Recognition of a DUF1232 domain-containing protein by a helical minibinder

A surface that mixes hydrocarbon with charge poses a double problem: a partner must cover the nonpolar groups without depriving the charged ones of water or a counterion. The site considered here, on a DUF1232 domain-containing protein from Xanthomonadales, set aliphatic and aromatic side chains among several arginines.

The target sequence, possibly one domain of the protein, was: MNMNLATLPLPSMGDNRCGQRRRQRIAGLDLGARAMRRFQLAAESLHPQFAVPDIDAIASAARHLKQQFGGTWRAPCIQLRLRCLTALRAMSQEQAWGLAVEKQERIALIDRYASAEERLIPHAVPVVGGLDDALLVDLAWPSLQPDLDDYLSFRRLRTEEAAMRGKHAHEIAYGREQWEESRLAEIRLLARSRACGREDYAATAVPFLFRFH

The starting binder, of 72 residues, was: MNKYDLFDEYDEVLELIGKKFDKLSKEQKDKVLKLFYKIFDIYFELLLSDENDEKKMEEMAKLQSEIKEVFK

The binder met the target with two helices and the loop following them. Each mutant was made from, and compared with, the best design so far, called the incumbent. All structures and binding outcomes were computational estimates, and none was measured.

1. Under K34E, predicted affinity for the target held steady. K34, in the binder's second helix, had rested against target W73, whereas glutamate only grazed the ring. Neither the positive charge nor the closer contact appeared to matter much, and the starting design remained the incumbent.

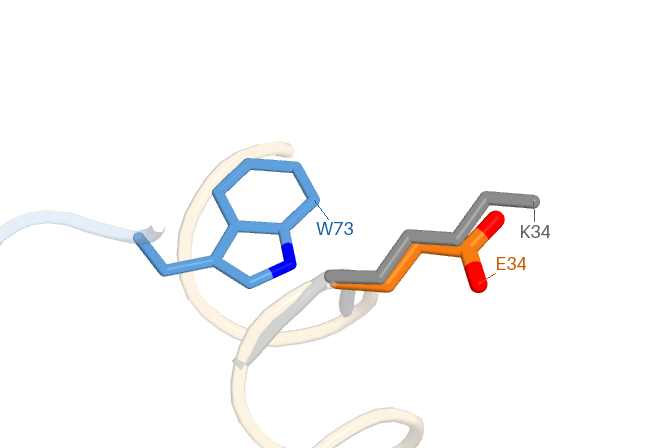
K34E is shown beside target W73, with the old side chain in gray, the new one in orange and the target in blue. Each close-up shows one of several predicted models, with close polar atoms joined by dashes; the description keeps to bonds found in a majority of the models.

2. Carrying F7W+L33F, the binder was predicted to be severely impaired in binding. F7 in the first helix had lain against target M1, and L33 in the second against target W73 and P76. The mutant could not be placed reliably on the target, so its contacts offered no explanation. Either enlarged side chain may have caused crowding, and both were discarded.

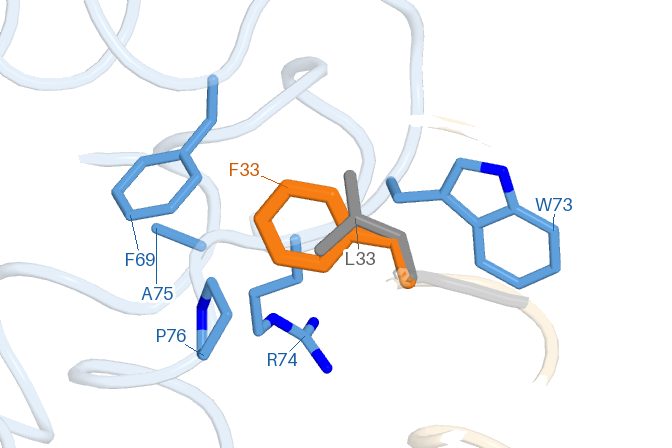
L33F is shown with target F69, W73, R74, A75 and P76, the mutant being superimposed on the incumbent's pose.

3. Relative to the incumbent, L47W was predicted to bind far worse. Near the end of the second helix, leucine had fitted against target M1, M3 and L152. Tryptophan kept these neighbors and also reached target A87 and Y151. Wider contact did not amount to a better fit, perhaps because the rigid indole was too bulky, and leucine stayed.

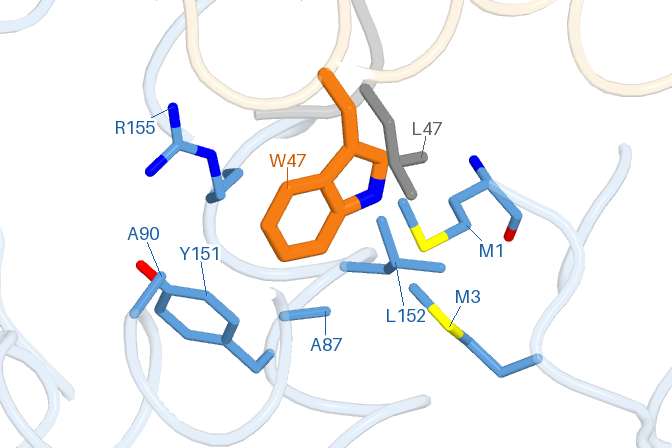
L47W is shown among target M1, M3, A87, Y151 and L152.

4. The L14M mutant was computed to bind about as tightly as the incumbent. Leucine in the first helix had packed against target T7 and L8, which the more flexible methionine only brushed. The exchange preserved nonpolar character, which may have been enough, but it was not adopted.

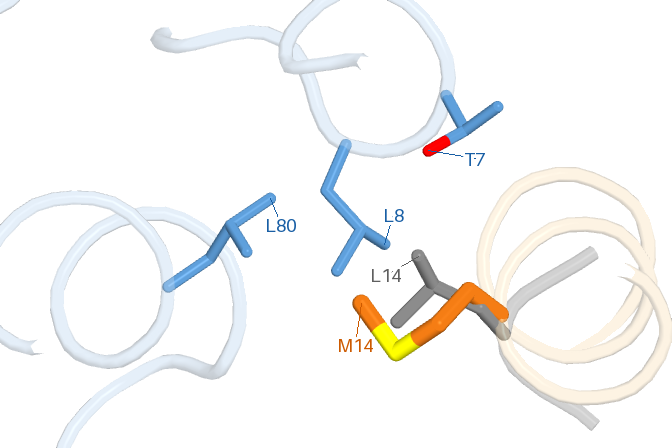
L14M is shown with target T7, L8 and L80.

5. Once Y10F+L14M was made, the modelled interaction was strengthened. In the first helix, Y10 had grazed target L80, and F10 made no persistent contact. M14, however, now lay against target L8 and L80, and binder I17 reached target P76, although binder F44 lost target C84. Since L14M alone had been neutral, removing the tyrosine hydroxyl appeared to make the difference, possibly by letting neighboring side chains settle differently. Whether methionine was also needed remained unknown. The double mutant became the incumbent.

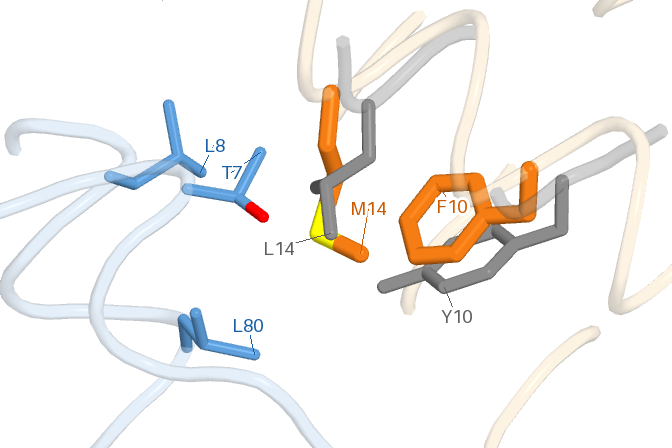
Y10F+L14M is shown with target T7, L8 and L80.

6. Here K29E+E51Q lowered predicted binding. Position 29, in the second helix, skimmed target Q68 with either side chain. In the loop, Q51 lost the light contact that E51 had made with target H168, while binder D50 gained a hydrogen bond to target H170. These small shifts did not explain the decline or assign it to either charge change. The pair was rejected.

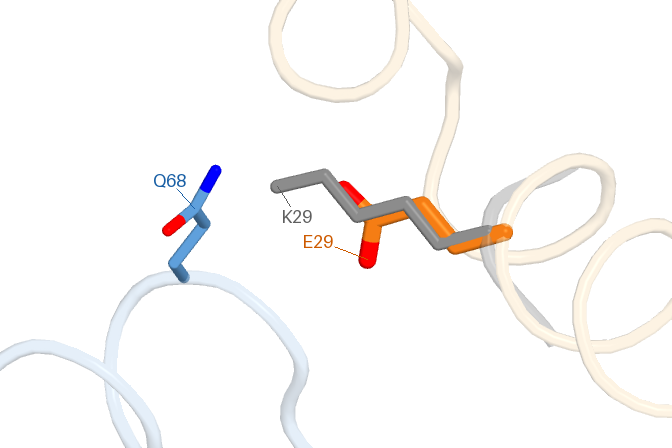
K29E is shown beside target Q68.

7. Under E15A, computed affinity stayed about level. Both glutamate and alanine at this first-helix position made only glancing contact with target T7, suggesting that the carboxylate contributed little. A hydrogen bond from binder D30 to target W73 disappeared without evident cost. The incumbent stood.

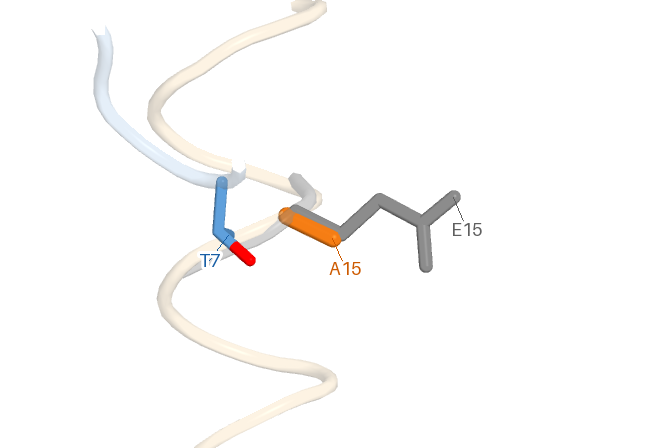
E15A is shown beside target T7.

8. Carrying F36L+L48Y, the binder was impaired in predicted binding. Both positions lay in the second helix, where L36 preserved the contact with target P76. Y48 kept target A87 and the backbone hydrogen bond to target R155, but exchanged target A90 for packing against Y151, L152 and R155. Meanwhile binder M14, I17 and D22 lost their respective contacts with target L80, P76 and Q68. The altered volumes may have displaced the first helix, though neither replacement could be blamed alone. Neither was kept.

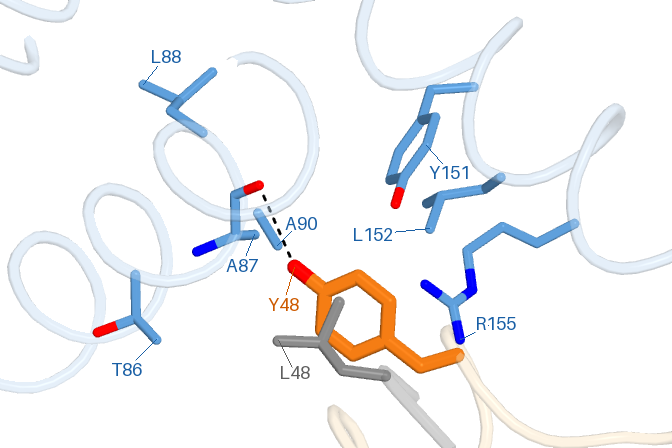
L48Y is shown among target A87, A90, Y151, L152 and R155.

9. Relative to the incumbent, K34E, now on the Y10F+L14M background, was expected to bind about the same. This time glutamate lay against target W73 as lysine had, presumably through its methylene groups. Binder I17 lost target P76, and binder D30 its hydrogen bond to target W73, with no apparent penalty. Lysine was retained.

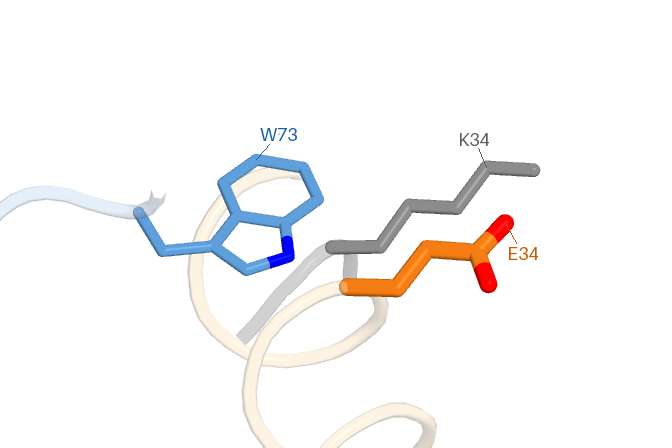
K34E is shown next to target W73.

10. The F40W mutant was predicted to bind far less tightly than the incumbent. Midway along the second helix, phenylalanine had lain against target Q79 and L80. Tryptophan added target R83, but binder M14 lost its contact with target L80. The larger ring plausibly acted as a wedge where room was limited, and it was rejected.

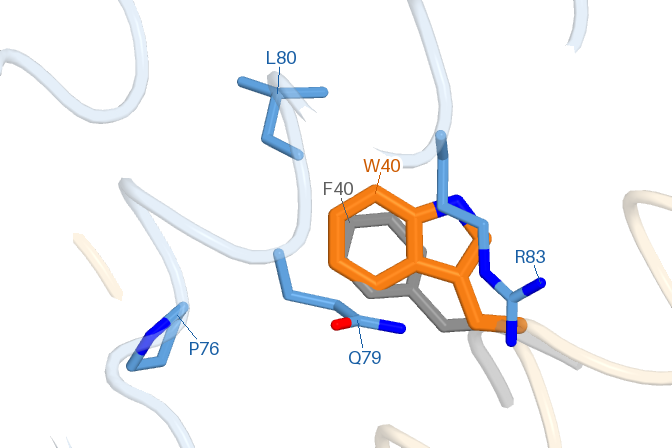
F40W is shown with target P76, Q79, L80 and R83.

11. Once G18A+Y37D was made, the computed interaction grew stronger. A18 in the first helix, like glycine before it, scarcely met target T7 and L8. In the second helix, Y37 had covered target W73, R74 and Q79 and formed a hydrogen bond to the R74 backbone; D37 kept W73 and hydrogen-bonded to Q79. Binder F36 gained target L8 and binder F44 regained target C84, while binder I17 lost target P76. Alanine may have steadied its helix, and a small acid may have suited the arginine-rich surroundings, but the effects were not separated. Both replacements entered the incumbent.

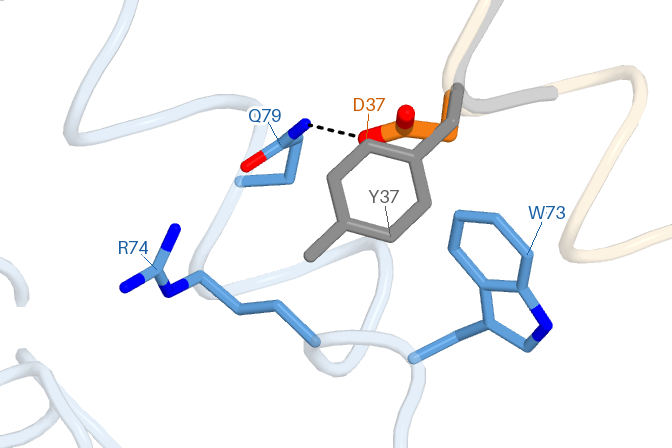
Y37D is shown with target W73, R74 and Q79.

12. Here D30F+D41E sharply lowered predicted binding. In the second helix, F30 packed against target W73, which aspartate had only grazed. E41, however, lost the salt bridge that D41 had formed with target R83, and binder L48 lost target A90. One extra methylene can misplace a carboxylate despite conserving its charge. That was a plausible cause, although D30F could not be cleared, and the incumbent stood.

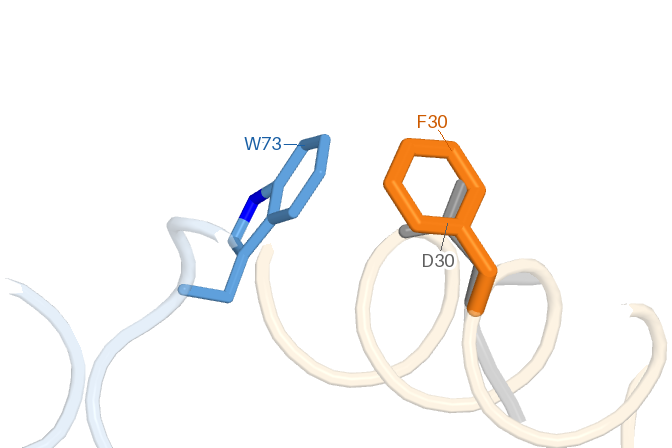
D30F is shown beside target W73.

13. Under D50Y, predicted affinity fell steeply. The loop aspartate had formed salt bridges with target R155 and R158 while resting on target A169. Tyrosine retained only the A169 contact. As a single replacement, this pointed directly to the value of a negative charge beside the paired arginines. Aspartate stayed.

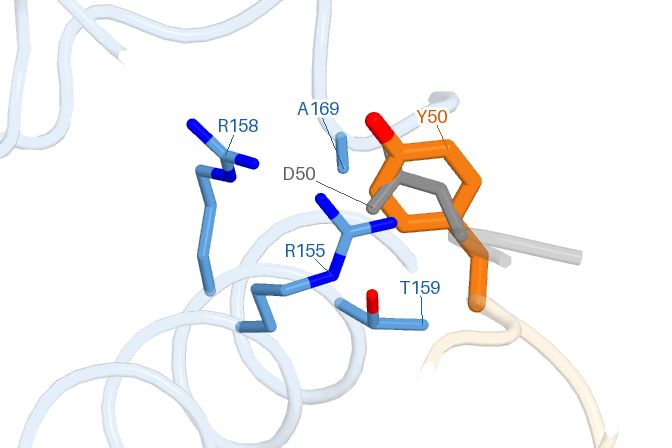
D50Y is shown with target R155, R158, T159 and A169.

14. Carrying D22S+L48E, the binder was greatly impaired in modelled binding. S22 in the first helix gave up the hydrogen bond and packing with target Q68. E48 abandoned target A87 and A90 and merely brushed target T86 and R155. Backbone hydrogen bonding to that arginine shifted from binder position 48 to L47 and S49, and binder L33 lost target F69. Placing a charge at a nonpolar patch was probably costly, though D22S may have contributed. Both were discarded.

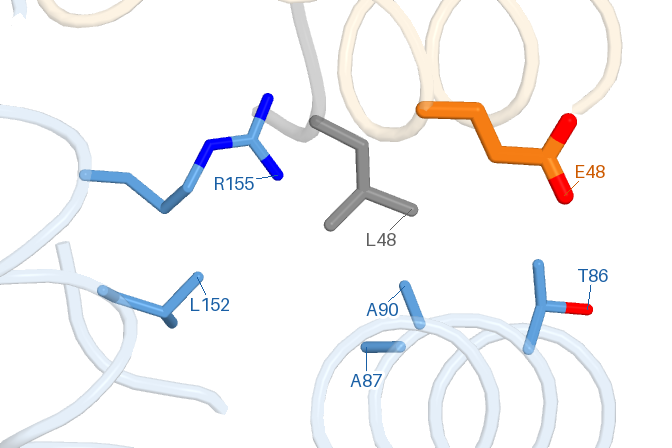
L48E is shown among target T86, A87, A90, L152 and R155.

15. Relative to the incumbent, D41Y+S49Y was predicted to bind much worse. Y41 could not reproduce the salt bridge to target R83, and binder F36 lost target L8. Loop position 49 remained only marginally in contact with target R155. A large decline had again accompanied the loss of D41, which implicated its salt bridge without isolating it. The incumbent was unchanged.

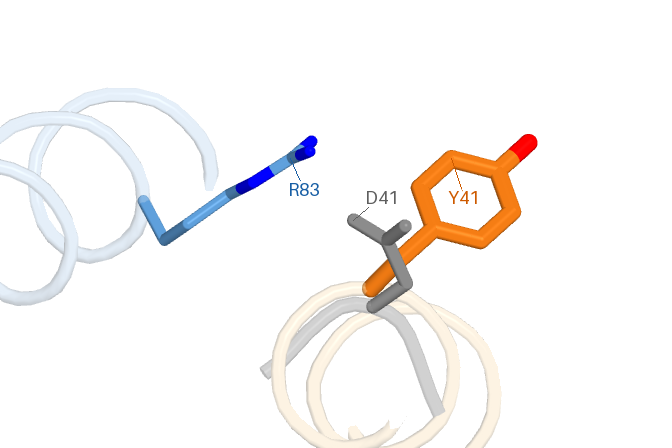
D41Y is shown beside target R83.

16. The F40S mutant was computed to bind more tightly than the incumbent. Phenylalanine had pressed against target Q79, L80 and R83, whereas serine only skimmed Q79 and R83. New packing appeared elsewhere: binder F10 met target L80, binder I17 met target L8, and binder F36 met target Q79. Together with the decline under F40W, this suggested that bulk at position 40 had held the surrounding surfaces apart. F40S was carried forward.

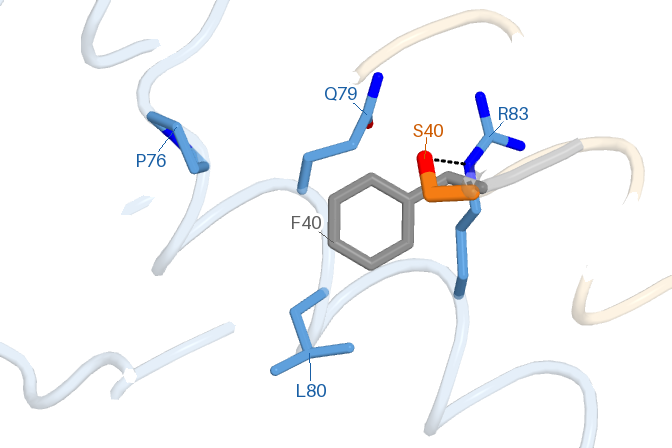
F40S is shown with target P76, Q79, L80 and R83.

17. Once K34E+D37H was made, the predicted interaction was preserved at about the incumbent's strength. Position 34 stayed against target W73. D37 had by now acquired a salt bridge and a backbone hydrogen bond with target R83; histidine lost these and the hydrogen bond to target Q79, and simply packed against W73 and Q79. Binder E51 also lost its hydrogen bond to target H168. New hydrogen bonds from binder S40 and D41 to target Q79 may have compensated. The pair was not adopted.

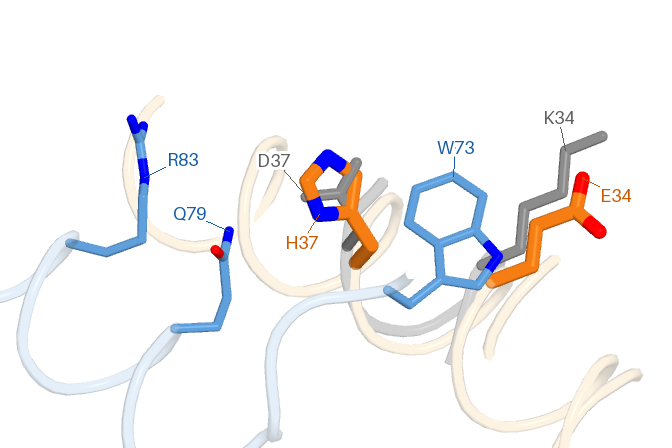
K34E+D37H is shown with target W73, Q79 and R83.

18. Here F21Y+K34E kept predicted binding steady. Y21 in the first helix preserved the packing against target F69 and added a hydrogen bond to its backbone, while E34 remained on target W73. The new bond brought no evident gain, perhaps because it merely replaced bonds to water. The incumbent stood.

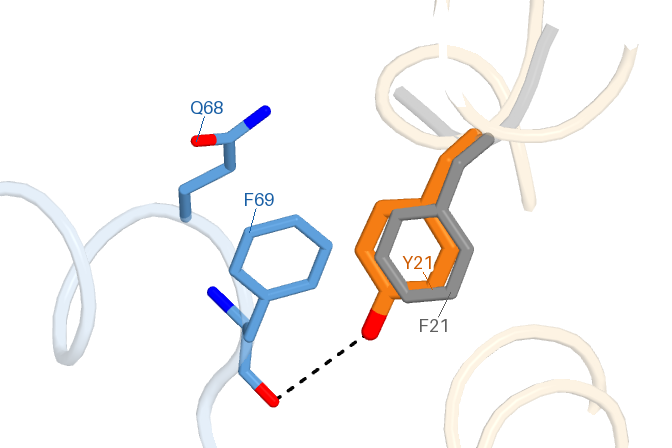
F21Y is shown with target Q68 and F69.

The best design overall was mutant 16, which carried Y10F+L14M+G18A+Y37D+F40S. It had a confidently modelled interface and was predicted to bind far better than the starting design.

Its sequence was: MNKYDLFDEFDEVMELIAKKFDKLSKEQKDKVLKLFDKISDIYFELLLSDENDEKKMEEMAKLQSEIKEVFK

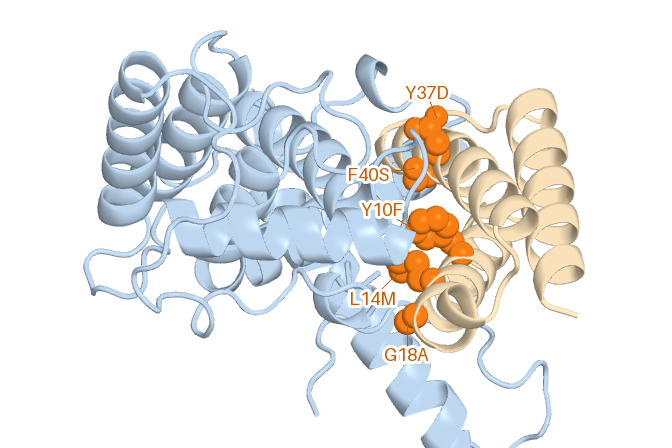
The whole final complex is shown with the target in pale blue, the binder in pale orange and the side chains that differ from the start as orange spheres.

The predictions favored a closely fitted nonpolar face with acids placed opposite the target's arginines. On the binder's first helix, F7, F10, M14, I17 and F21 covered target M1, T7, L8, F69 and L80. On the second, L33 and F36 met target P76 and its surroundings, while F44, L47 and L48 covered a patch that included target M3, C84, A87, A90 and L152. The clearest electrostatic preference was for binder D50 against target R155 and R158. Binder D41 against target R83 also appeared important, on the evidence of paired replacements.

The predictions further favored a small side chain, serine, at binder position 40, and accepted aspartate or histidine at 37 alongside alanine at 18. Positions 15, 21 and 34 tolerated the alternatives tried. They disfavored tryptophan at 40 or 47 and loss of the acid at 50. With less certainty about the individual causes, they also disfavored larger side chains at 7 and 33, replacement of D41, and tyrosine or glutamate in place of L48.